Mutational analysis of a minibinder against a Pseudomonas cyclic nucleotide-binding domain-containing protein

The target is a cyclic nucleotide-binding domain-containing protein from Pseudomonas.

Target sequence: MQTIDLALLSDILPAEAFQQMSAFGALSDEFVKHVLAAGELLGLTEDEQLYHRGERADCFYVVLKGCLEVYQDTETGREVIHTACEGESVGFAAVLAMRPRLFSSVAAGECIALKIPCQALASLQELDGDQFGIFFINLSRDMSRFMGDCIQRLPAANT

Starting minibinder sequence: MSLREIIQEMMRALAKFLVEFFKRDARKKGKKLSKKEIKEILDFIREDFGDEVADEAEEEFKEN

All structures and outcomes described here are computational predictions rather than experimental measurements.

1. The first mutant is M10E+S34T. Met10, in the binder's first helix, rests against target Ala93, Ala97 and Leu102, while loop residue Ser34 makes no lasting contact. The pair is predicted to diminish binding, so the starting design remains the baseline. The mutant cannot be placed reliably on the target. Losing methionine's packing may be costly in this particular background, although the two mutations cannot be separated.

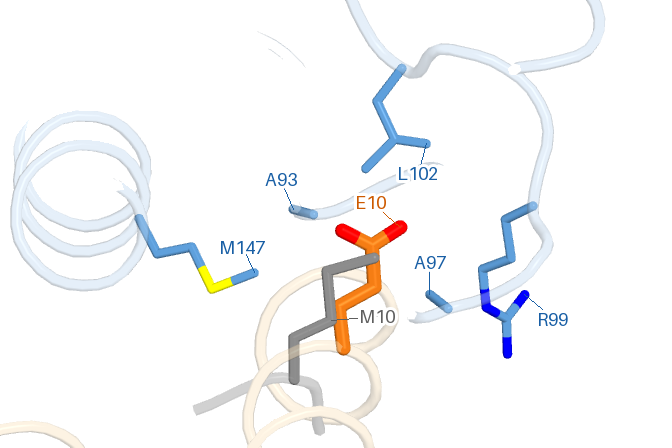
M10E beside target Ala93, Ala97 and Leu102, with the old side chain gray, the new one orange and target residues blue. The close-ups each come from a single predicted structure, whose polar contacts are dashed; the text goes by what most predictions agree on, which may be fewer bonds.

2. R4V replaces a first-helix arginine that lies along target Ile151, Leu154 and Ala156 and hydrogen bonds to the backbone of the first two. The mutation is expected to hurt and is dropped. No dependable binding mode emerges; valine, short and branched near the backbone, may lack the necessary reach.

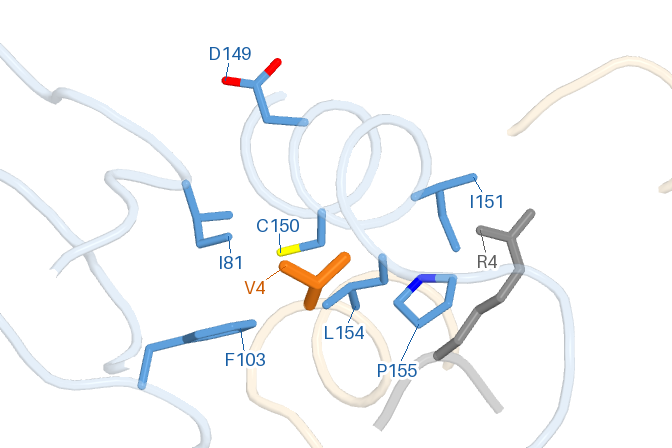
R4V laid onto the baseline pose, near target Ile151, Leu154 and Pro155.

3. I7S alters the next helical turn, where binder Ile7 meets target Met147, Cys150 and Ile151. The result is a predicted loss, and isoleucine stays. The mutant's placement is uncertain, but a small polar serine would probably cover this nonpolar patch poorly.

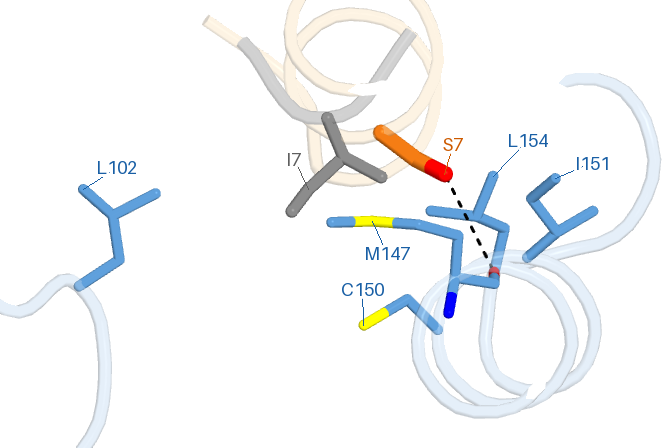
I7S with target Met147, Cys150 and Ile151.

4. M11K changes a first-helix methionine that touches target Met147 and Ile151. It is predicted to destabilize the complex and is not kept. Without a trustworthy structure, one can only suggest that burying a charge against these hydrophobic residues is unfavorable.

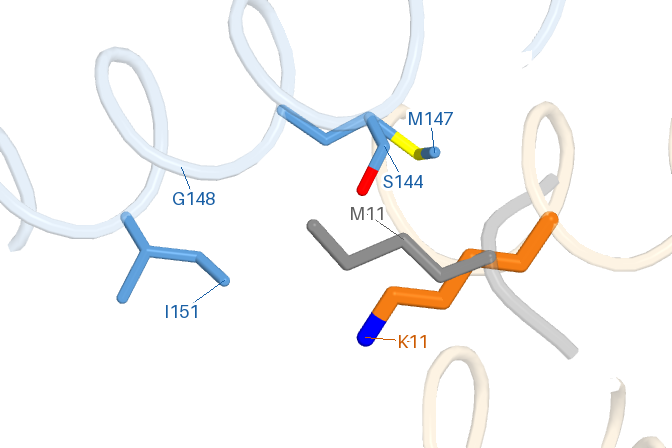
M11K with target Ser144, Met147 and Ile151.

5. I7R returns to the binder isoleucine facing target Met147, Cys150 and Ile151. Arginine is predicted to be damaging, leaving the baseline unchanged. Its contacts cannot be assigned, but together with serine it suggests that position 7 needs nonpolar character more than size alone.

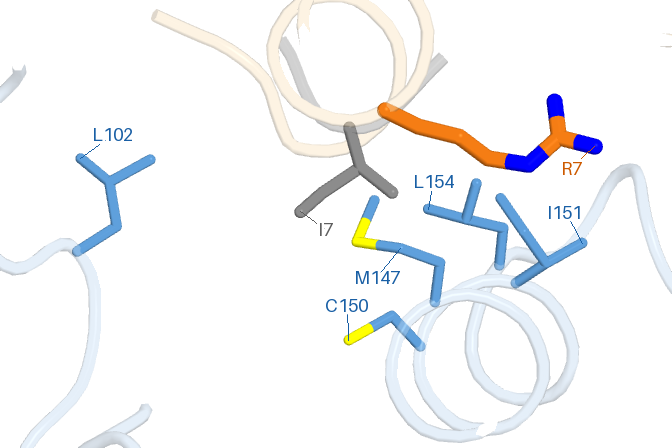
I7R among target Leu102, Met147, Cys150 and Ile151.

6. L14I+D25N changes two first-helix residues: Leu14 contacts target Met143 and Ser144, whereas Asp25 has no steady partner. The pair is predicted to boost binding and becomes the baseline. Ile14 sits against target Ala93, Leu96 and Met143, and Asn25 touches target Gly129 and hydrogen bonds to Asp130. Binder Phe17 also gains target Leu96, although binder Asp48 loses its salt bridge to target Arg141. Better nonpolar fit, removal of a negative charge near target Asp130, or both could be responsible.

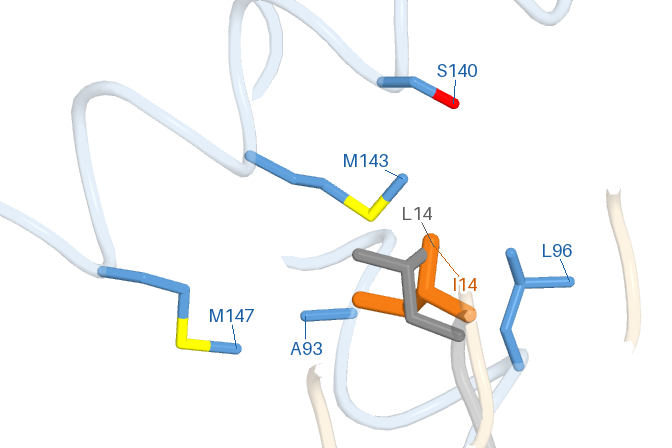
L14I, with the old binder laid onto the new pose, near target Ala93, Leu96 and Met143.

7. In A13V+K28P, the original Ala13 touches target Ala97, and Lys28 forms a salt bridge with target Glu126. A predicted loss follows, and both are retained. The complex is too uncertain to interpret. Proline may disrupt the end of the first helix, or valine may crowd a close approach to the target.

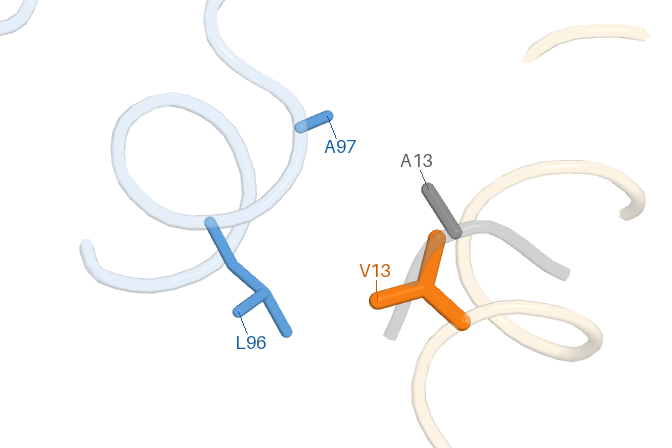
A13V opposite target Leu96 and Ala97.

8. F21P+K28A replaces the same lysine along with binder Phe21, whose ring meets target Gln125, Phe132, Gly133 and Phe136. This mutant is predicted to destabilize the complex severely and is discarded. No reliable arrangement is found. Proline removes the aromatic surface and probably distorts the first helix, though the lost lysine could contribute.

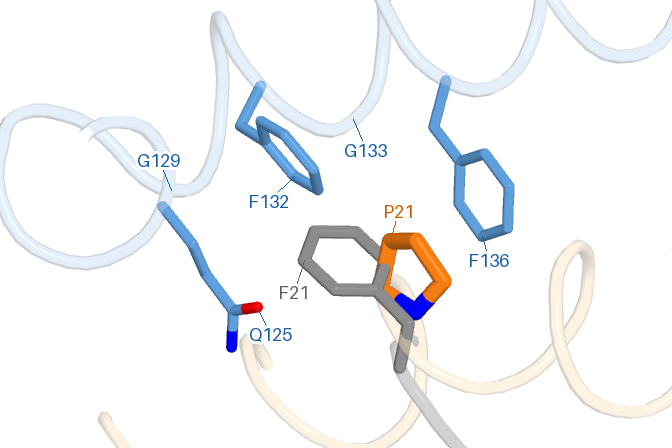
F21P laid onto the baseline pose, near target Gln125, Phe132 and Phe136.

9. L18G removes a first-helix side chain that leans on target Phe136. The predicted gain is large, making this the baseline. Gly18 only grazes that ring, which now meets binder Ile14 and Phe22 instead of Phe21. Binder Phe17 gains target Phe132, while the salt bridge from binder Lys28 disappears. Glycine usually weakens a helix, but here the vacated space may let neighboring side chains close around the target ring.

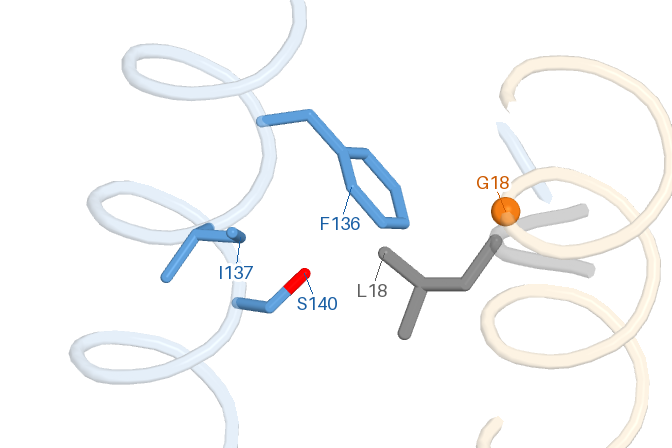
L18G with target Phe136, Ile137 and Ser140.

10. M10E now appears alone, in a baseline where Met10 contacts target Ala93, Ala94, Ala97, Arg99, Leu102 and Met147. It is predicted to be advantageous and is carried forward. Glu10 retains only target Ala93, so the contacts do not explain the gain. Attraction to target Arg99 is conceivable, but no salt bridge appears. The contrast with the first mutant may reflect the intervening mutations or the absence of S34T.

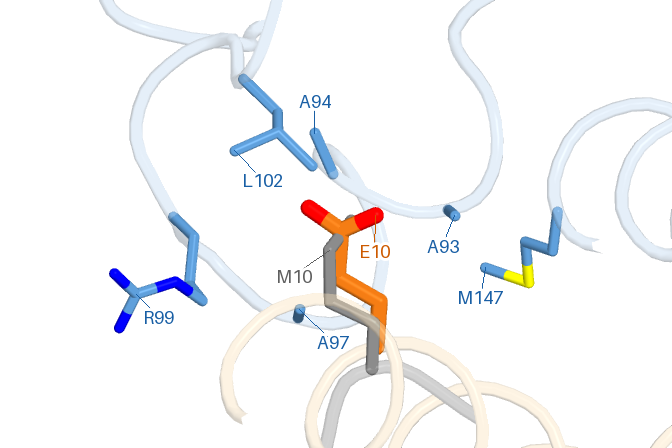
M10E with target Ala93, Ala94, Arg99 and Leu102.

11. F21L+K29Y affects binder Phe21, which contacts target Gln125, Gly129, Phe132 and Gly133, and binder Lys29, salt-bridged to target Asp130. The combination is expected to hurt greatly, and the baseline stands. Leu21 touches target Gln125, Phe132 and Phe136 but neither glycine, and Tyr29 finds no steady partner. A flat ring may cover the backbone at those glycines better, and the lost charge pair may also matter.

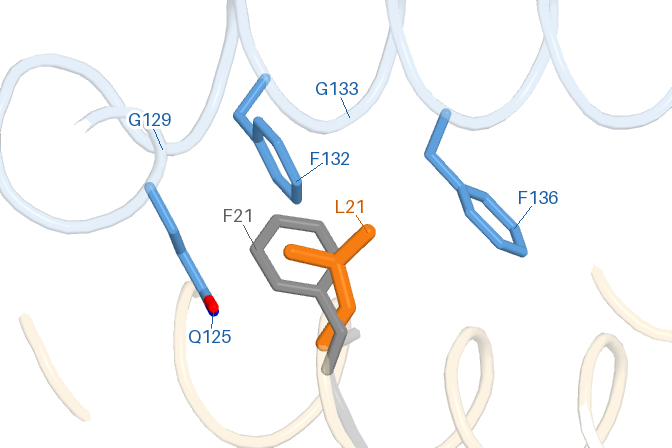
F21L with target Gln125, Gly129, Phe132, Gly133 and Phe136.

12. I14V+K31R shortens binder Ile14, nestled among target Ala93, Leu96, Phe136 and Met143, and exchanges a loop lysine that lacks stable contacts. Predicted binding is essentially unchanged, and neither mutation is adopted. Val14 keeps the same partners and Arg31 remains unengaged, suggesting that a slightly smaller branched residue suffices at position 14.

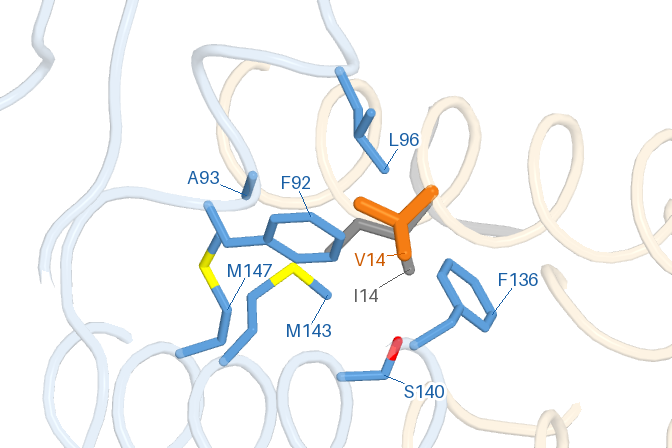
I14V among target Ala93, Leu96, Phe136 and Met143.

13. K36E reverses the charge of a second-helix residue with no persistent target contact. It is predicted to be tolerated, without benefit, so the baseline keeps lysine. Glu36 is equally unengaged, presumably too distant to matter.

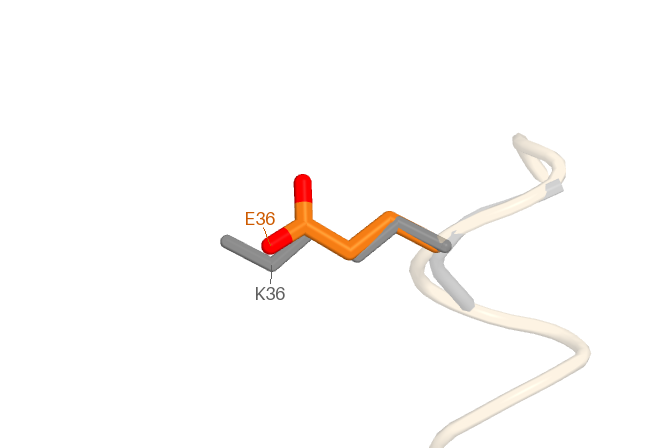
K36E, with no target residue close enough to be drawn.

14. R4L+I7L replaces binder Arg4, which now touches target Leu154 and hydrogen bonds to the Pro155 backbone, and binder Ile7, against target Met147 and Ile151. The predicted effect is neutral, and the baseline is retained. Leu4 still reaches target Leu154, while Leu7 shifts to target Leu102 and Cys150. Nonpolar packing seems sufficient here, although opposing effects could cancel.

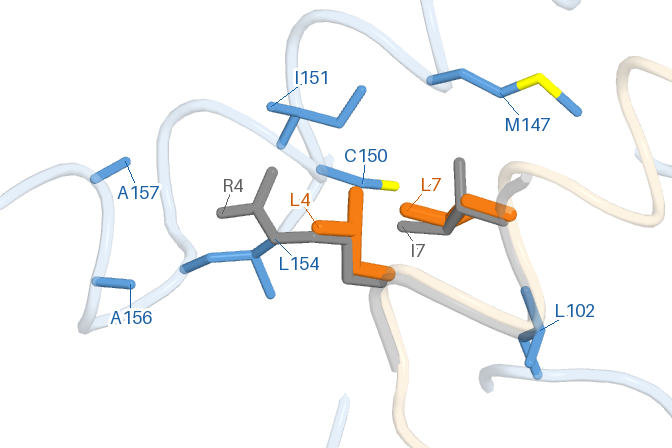
R4L+I7L with target Leu102, Met147, Cys150, Ile151 and Leu154.

15. I6L+D48N alters first-helix Ile6, beside target Arg99 and Leu102, and second-helix Asp48, which touches target Ser144 and makes a backbone hydrogen bond to it. The pair is predicted to stabilize the complex and becomes the baseline. Leu6 keeps target Leu102, Asn48 adds another hydrogen bond to target Ser144, and binder Glu10 gains target Ala94 and Leu102. Either the added bond or the repacking could account for the gain.

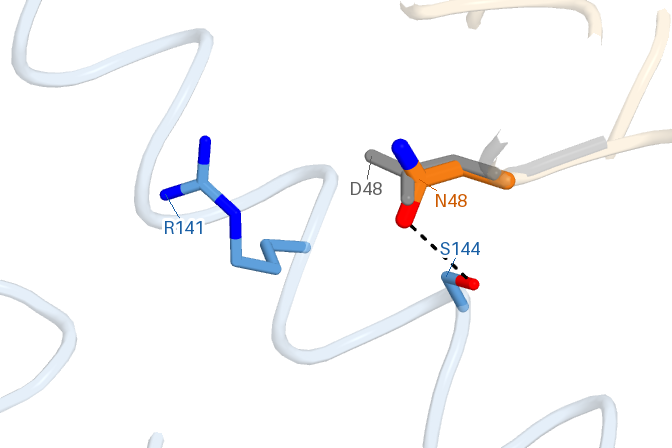
D48N near target Arg141 and Ser144.

16. E10W+K29N replaces binder Glu10, in contact with target Ala93, Ala94 and Leu102, and binder Lys29, paired with target Asp130. The mutant is predicted to diminish binding and is set aside. Trp10 keeps those contacts and adds target Phe103, Phe146 and Met147, but Asn29 scarcely reaches target Asp130. The lost salt bridge may outweigh the extra packing, or tryptophan may itself fit awkwardly.

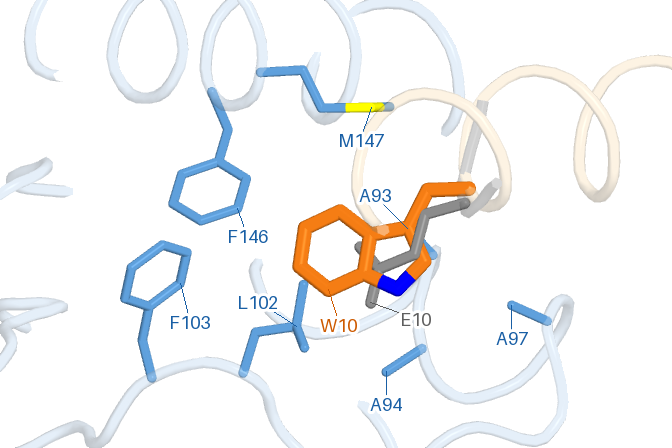
E10W with target Ala93, Leu102, Phe103, Phe146 and Met147.

The best design overall carries I6L+M10E+L14I+L18G+D25N+D48N, with a large predicted gain over the start and a confidently modelled interface.

Final sequence: MSLRELIQEEMRAIAKFGVEFFKRNARKKGKKLSKKEIKEILDFIRENFGDEVADEAEEEFKEN

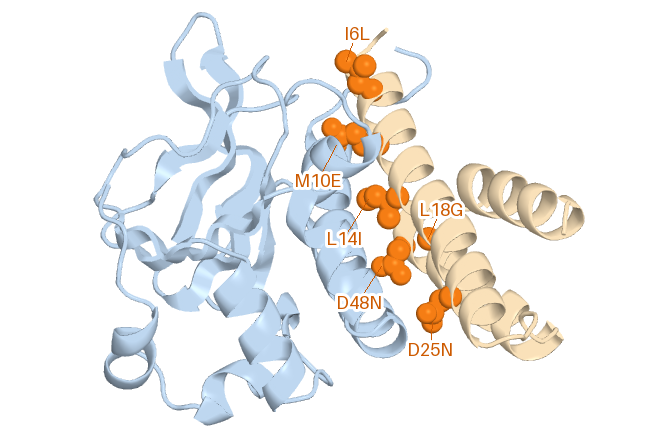
The whole final complex, with the target pale blue, the binder pale orange and side chains that differ from the start as orange spheres.

The predictions favor a largely nonpolar face on the binder's first helix. Leu3, Leu6, Ile7 and Met11 cover the target surface around Leu102, Met147, Ile151 and Leu154, and position 4 appears to need more reach than valine offers. Further along, the favored pattern is a branched hydrophobic residue at 14, glycine at 18, and phenylalanines at 17, 21 and 22 around target Phe132 and Phe136. Position 10 seems to depend on context, with glutamate preferred over methionine in the later background.

At the edges, the favored designs pair binder Asn25 and Lys29 with target Asp130, and binder Asn48 with target Ser144, although none of these is tested alone. Positions 31 and 36 appear permissive. The predictions argue against polar or charged residues at 7, lysine at 11 and leucine's bulk at 18, and more tentatively against proline in the first helix or giving up Phe21 or Lys29.